# Shaping a nanobody against a BlaI/MecI/CopY family regulator

The target is a BlaI/MecI/CopY family transcriptional regulator from Bacillota.

Target sequence: MEHLSNGEWTLMNALWERQPATVAQLVHALAPETGWSKHTVMTMLSRLEQKGAVSCTQGERAREYSALLARDKAAARETDSFLSKVYGGSLGLMVNSMLRAHSLSDEEVEELRALLGSAEGGGGK

Starting nanobody, numbered sequentially rather than by an antibody scheme: QVQLVESGGGLVQPGGSLRLSCAASGFIFDLAEIAWFRQAPGKEREGVSWLRVFNGAATYVDSVKDRFTISRHNANNTVYLQMNMLKPEDTAIYYCAADDLDDTTNPEGPNYYWGQGTQVTVSS

This is the structural model for those sequences.
């Protein structure tokens, strides 16, 4: 199982937005959010390589990194793990919790209703 | 072939000012972190100031923070160190150093290319 730390997740998000990327490009992209040094970016990349989440190839000037782990796959695994751990696998409990906490805007509720209608009848939107 | 050429050193009285220049070539200037180091007689080389070229972010050691200013001039690939209110303890050989952020040969971090140094002497 490819568990990503918060830092590794931050780096993967940068790669999913722009790949392939060199270390310098990742330092630049992550500077506003993290301020990470070259060393920190290299350490995170090494961990991600060991997990099979990124690949490295030699580009014209520098080594270039690309995501092997797809964003959708990583998100699905994290969602399943969270649902299992916190809500016993019940999406209904999670959504109910969010509704009771007023964590969803009216627009987000409408989006969910539309998606559910589409999935059931093929006609929501 | 990375080249760093320092200039602007010299003899100055306490309280005086000097501006050091570092002309850089052989790498992509915006992909660099440029630093000034100094080495006083009998002492280890120590960092003084660092500049991330792409966004201009600068840091300084505490002993020079209110007296020294690092800056860049992208048109001529040059980094400057403006040194004001100089003290005798600032006497040293000053070195320009560059780290190409895409050079990953040192897993611990920077892999500096060094200039030859320029002497700064603060004495009456």
């Amino acid at each position: 199982m490819e568990h990503l730390s918060n830092g590794e997740w931050t780096l993967m998000n940068a790669l999913w937005e722009r790949q392939p990327a060199t270390v310098a490009q990742l330092v630049h992209a992550l500077a506003p959010e993290t301020g990470w040094s070259k060393h920190t970016v290299m350490t995170m990349l090494s961990r991600l390589e060991q997990k099979g989440a990124v690949s490295c190839t030699q580009g014209e000037r520098a080594r270039e990194y690309s995501a092997l782990l797809a964003r959708d796959k990583a998100a699905a695994r994290e969602t399943d793990s969270f649902l299992s751990k916190v809500y016993g696998g019940s999406l209904g409990l999670m959504v109910n919790s969010m509704l009771r906490a007023h964590s969803l805007s009216d627009e987000e509720v409408e989006e969910l209703r539309a998606l559910l209608g589409s999935a059931e009848g093929g006609g929501g939107k | 072939q990375v080249q760093l050429v320092e200039s602007g050193g010299g003899l100055v009285q306490p309280g005086g000012s000097l501006r050091l220049s570092c002309a850089a070539s052989g790498f992509i200037f915006d992909l660099a972190e440029i630093a000034w180091f100094r080495q006083a007689p009998g002492k280890e080389r120590e960092g003084v100031s660092w500049l991330r070229v792409f966004n201009g972010a600068a840091t300084y050691v505490d002993s020079v923070k209110d007296r020294f200013t690092i800056s860049r001039h992208n048109a001529n690939n040059t980094v400057y160190l403006q040194m004001n209110m100089l003290k005798p303890e600032d006497t040293a050989i000053y070195y320009c150093a560059a780290d190409d952020l895409d050079d990953t040969t040192n897993p611990e971090g920077p892999n500096y290319y060094w200039g030859q140094g320029t002497q700064v002497t603060v004495s009456s």

All structures and binding changes described here are computational predictions, not experimental observations.

## The CDR3 loop

What is the predicted binding outcome of T104Y in the nanobody? A large reduction. Thr104 rests against the target's Val23 and Met42, and with tyrosine there the mutant finds no reliable binding position. The ring is probably too bulky for a spot that suits a small, branched side chain. The starting sequence remains the working design.

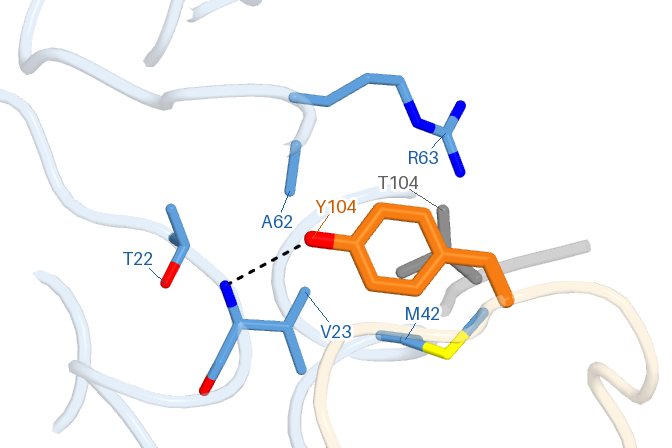
T104Y, with the old side chain in gray, the new one in orange, and target residues Thr22, Val23, Met42, Ala62 and Arg63 in blue. Each close-up shows one of several predicted models, with close polar atoms joined by dashes; the text follows the consensus of the predictions, so the two can differ.

What is the verdict on E108Y? No real change in predicted binding. The binder's Glu108 only grazes the target's His39, and tyrosine does the same. Trading a charge for a ring seems to matter little at such a light contact, and the working design keeps glutamate.

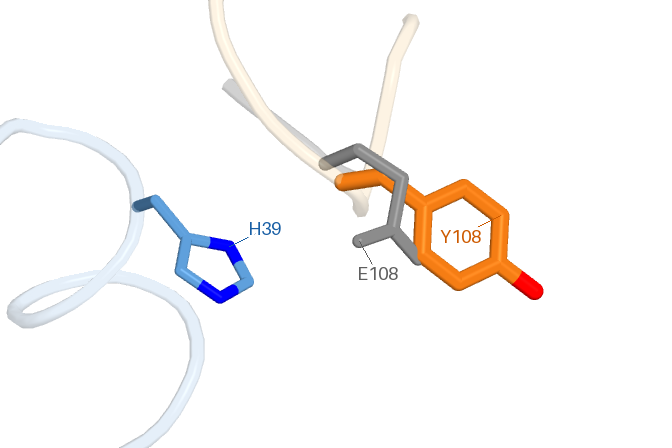
E108Y beside the target's His39.

Is binding better after D100E, or not? It is predicted to be far worse. The binder's Asp100 hydrogen-bonds through its backbone to the target's Lys38, whereas the mutant cannot be placed on the target with confidence. Glutamate keeps the charge and adds just one methylene group, so negative charge alone is evidently not enough here.

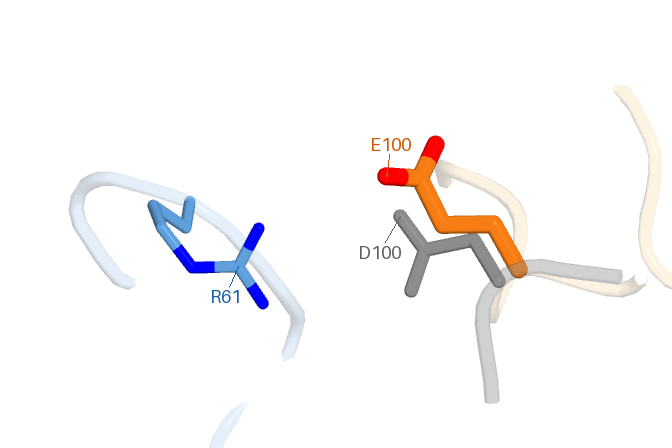
D100E laid onto the working design's pose, with the target's Arg61.

What is the expected affinity change for the T104S mutant? A large decrease. Serine keeps threonine's hydroxyl but lacks its methyl group, and the fit against the target's Val23 and Met42 gives way to an uncertain complex. With both a larger and a smaller residue faring badly, this hydrophobic patch appears to need a close match in shape.

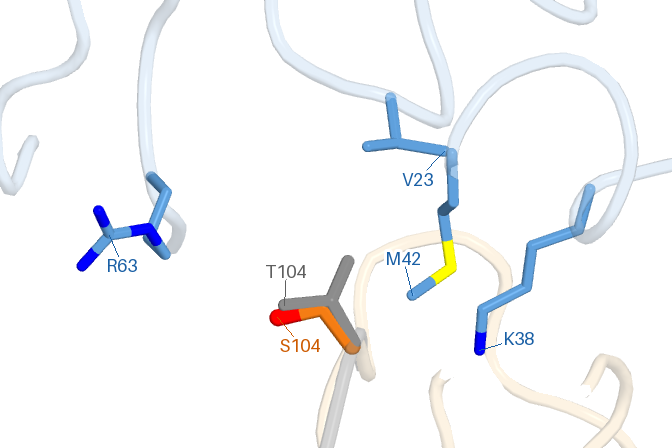
T104S among target residues Val23, Lys38, Met42 and Arg63.

Does P110Q compromise recognition of the target? Yes, predicted binding weakens. The binder's Pro110 brushes the target's Lys38, while glutamine makes no lasting contact. Leu31 in CDR1 settles against the target's Ala24, but this does not make up the loss. Proline restricts the backbone, so its value may lie in shaping CDR3.

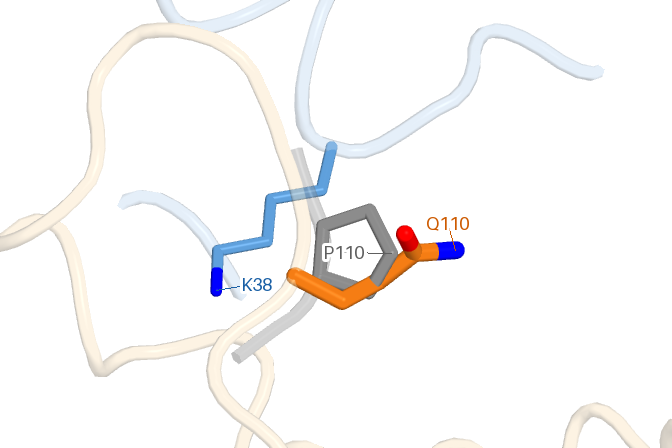
P110Q with the target's Lys38.

In short, what is the expected effect of D102I? It is expected to diminish binding greatly. The binder's Asp102 nestles against the target's Thr22, Ala24 and Ala62, hydrogen-bonding to Thr22 and to the backbone of Val23 and Ala24. A carboxylate suits the exposed backbone amides at the start of a helix. Isoleucine's side chain cannot accept hydrogen bonds, which probably explains why no convincing complex emerges.

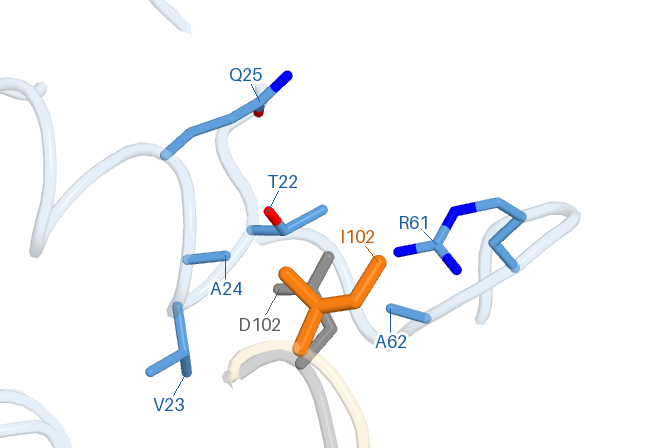
D102I laid onto the working design's pose, with target residues Thr22, Val23, Ala24, Gln25, Arg61 and Ala62.

## CDR2 and the contacts around the target's Trp36 and Lys38

What is the binding outcome of F54W? A predicted reduction. Phe54 in CDR2 lies against His28 and Ala31 on a target helix, while tryptophan lies against Val27 and His28. The binder's Leu101 gains contact with that same Val27, but its Asp102 loses both packing and a hydrogen bond with the target's Ala24. The larger ring may shift the nanobody enough to loosen this anchor.

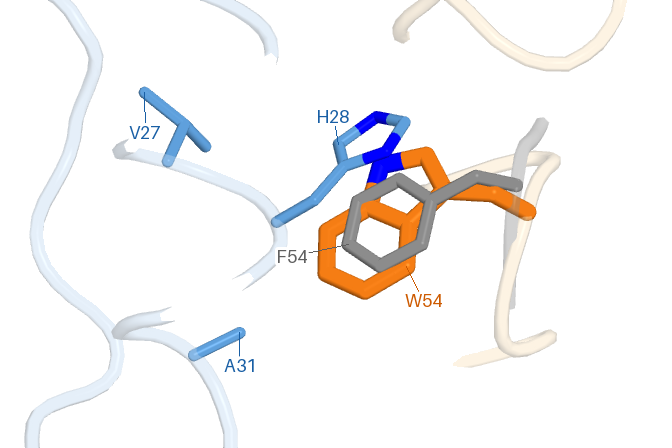
F54W with target residues Val27, His28 and Ala31.

What is the verdict on D100T, back in CDR3? Unfavorable, with much weaker binding predicted. Aspartate supports a backbone hydrogen bond to the target's Lys38, but threonine, like glutamate, leaves the binding position unresolved. Either replacement could in principle make that bond, so the contacts do not explain the loss. Aspartate's particular geometry may help hold the loop in shape.

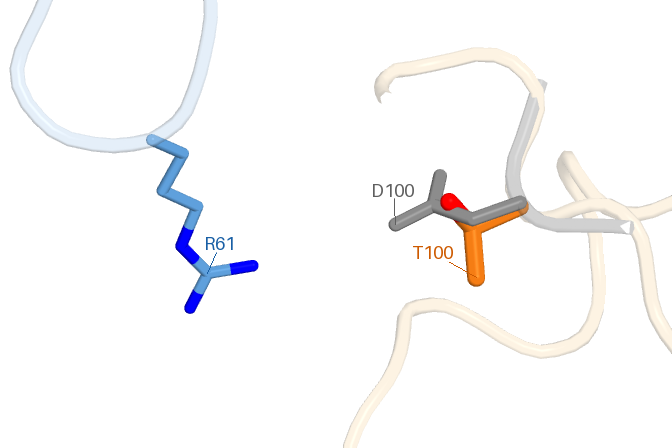
D100T with the target's Arg61.

Is binding better after R52H? No, the prediction is far worse. Arg52 in CDR2 donates a hydrogen bond to the backbone of the target's Trp36, in a loop. Histidine is shorter and mostly uncharged, and probably cannot span that gap. The mutant has no dependable fit, and the working design is still the starting sequence.

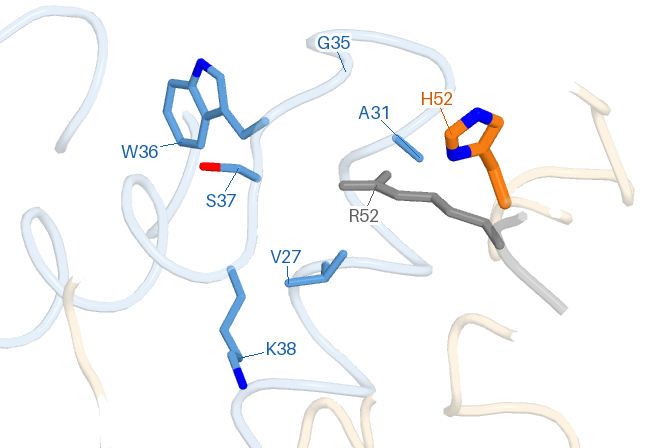
R52H with target residues Val27, Ala31, Gly35, Trp36, Ser37 and Lys38.

## CDR1 and the acidic residues of CDR3

What affinity change is expected for the L31H mutant? An increase. Leu31 in CDR1 only skims the target's Ala24, His28 and Arg61, whereas histidine sits firmly against Ala24. The binder also gains a hydrogen bond from its Asp30 backbone to the target's His28, and contact between its Leu101 and the target's Val27. A flat, polar ring seems to suit this helix face better than branched leucine. L31H joins the working design.

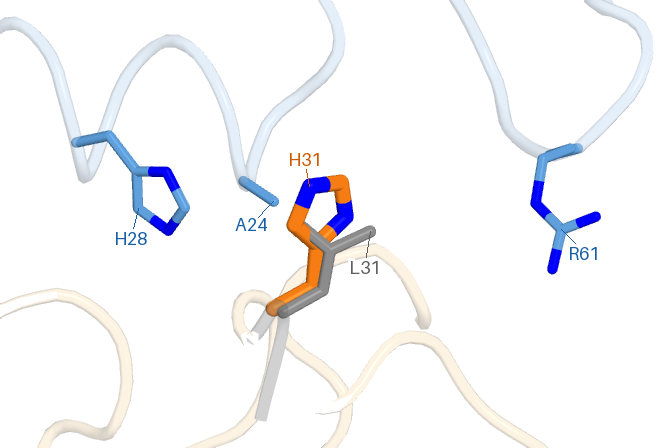
L31H with target residues Ala24, His28 and Arg61.

Does D99V compromise recognition by this new working design? Yes, severely, according to the prediction. Asp99 in CDR3 forms a salt bridge with the target's Lys38. Valine has no charge to offer the lysine, and the mutant lacks a well-defined place on the target. The charge pair likely helps position the loop, and aspartate stays.

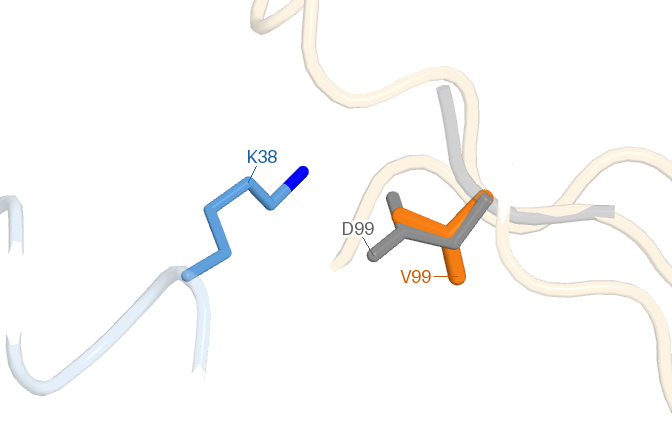
D99V laid onto the working design's pose, with the target's Lys38.

Briefly, what should E108T do to binding? It is expected to have essentially no effect. Threonine at this CDR3 position makes the same glancing contact with the target's His39 as glutamate. Acidic, aromatic and small polar residues all fare alike, which suggests that the side chain contributes little. The replacement is not carried forward.

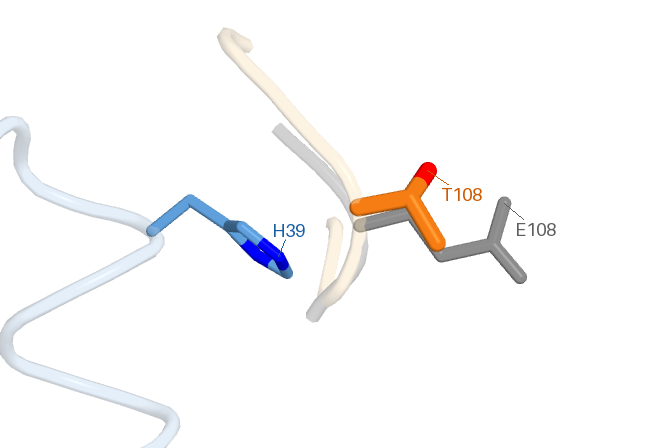
E108T beside the target's His39.

What is the binding outcome of D103Y? A large predicted reduction. Tyrosine preserves the backbone hydrogen bond that Asp103 in CDR3 makes to the target's Lys38. Its neighbor Asp102, however, no longer rests against the target's Ala24 or bonds to that residue's backbone, the same loss seen with F54W. A replacement can keep its own contact and still disturb the one next door.

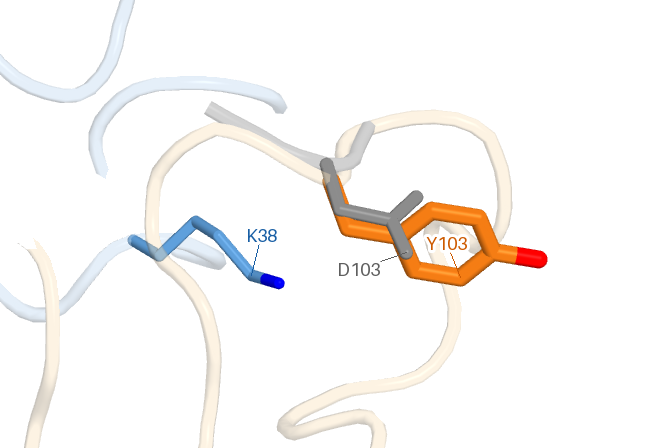
D103Y with the target's Lys38.

What is the verdict on H31Y? Favorable, with stronger binding predicted. Like histidine, tyrosine at this CDR1 position sits against the target's Ala24, but it also leans on His28 and hydrogen-bonds to Gln25 in the same helix. The larger ring and its hydroxyl plausibly reach parts of the surface that histidine cannot. The working design takes on Tyr31.

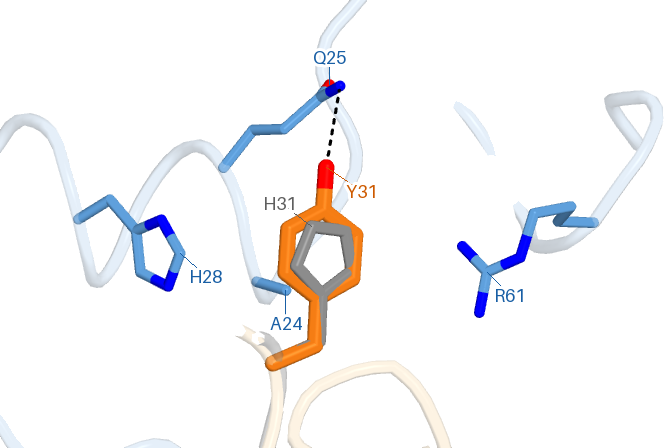
H31Y with target residues Ala24, Gln25, His28 and Arg61.

Is binding better after D103F, or not? It is predicted to be much worse. The binder's Asp103 holds the target's Lys38 by a backbone hydrogen bond, but phenylalanine yields no trustworthy arrangement of the two proteins. Both aromatic replacements fare badly, so ring bulk or loss of the negative charge may be responsible. These mutants cannot separate the two causes.

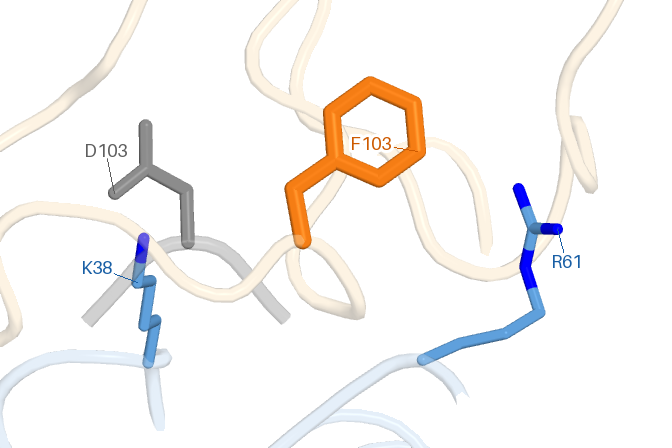
D103F with target residues Lys38 and Arg61.

## The whole interface

The best design overall is the Tyr31 mutant, reached through L31H and then H31Y. It differs from the start only by L31Y, has a confidently modelled interface and is predicted to bind better.

Final sequence: QVQLVESGGGLVQPGGSLRLSCAASGFIFDYAEIAWFRQAPGKEREGVSWLRVFNGAATYVDSVKDRFTISRHNANNTVYLQMNMLKPEDTAIYYCAADDLDDTTNPEGPNYYWGQGTQVTVSS

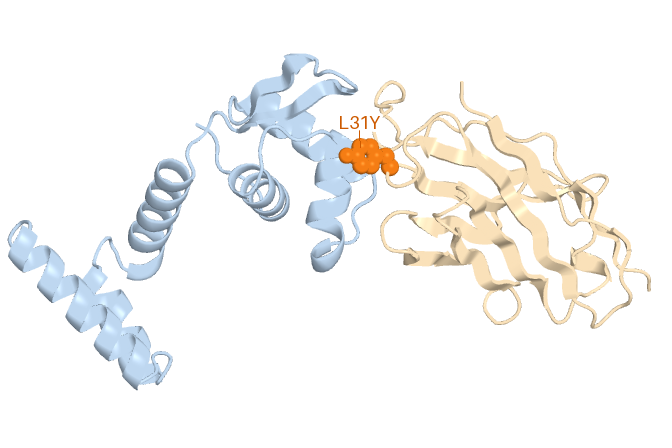
The final complex, with the target in pale blue, the binder in pale orange and the L31Y side chain as orange spheres.

The predictions favor a binder whose CDR3 grips both the target's Lys38 and the start of the helix at Val23 and Ala24. Lys38 pairs with the binder's acidic Asp99 and bonds to the backbone of its Asp100, Asp103 and Gly109. The binder's Asp102 supplies a short hydrogen-bond acceptor for the target's Thr22 and Ala24 backbone, and in the final complex it also forms a salt bridge with the target's Arg61. Alongside, the binder's Leu101 provides hydrophobic contact, and its small, branched Thr104 fits the target's Val23 and Met42.

In the binder's other loops, the predictions favor a long hydrogen-bond donor at Arg52, phenylalanine over tryptophan at position 54, and a polar aromatic ring at position 31, where tyrosine is the best of those tried. Position 108 tolerates varied side chains without gain. The predictions argue against resizing Thr104, replacing Pro110, making Asp99 or Asp102 hydrophobic, placing an aromatic ring at position 103, or exchanging Asp100, even for a residue as similar as glutamate.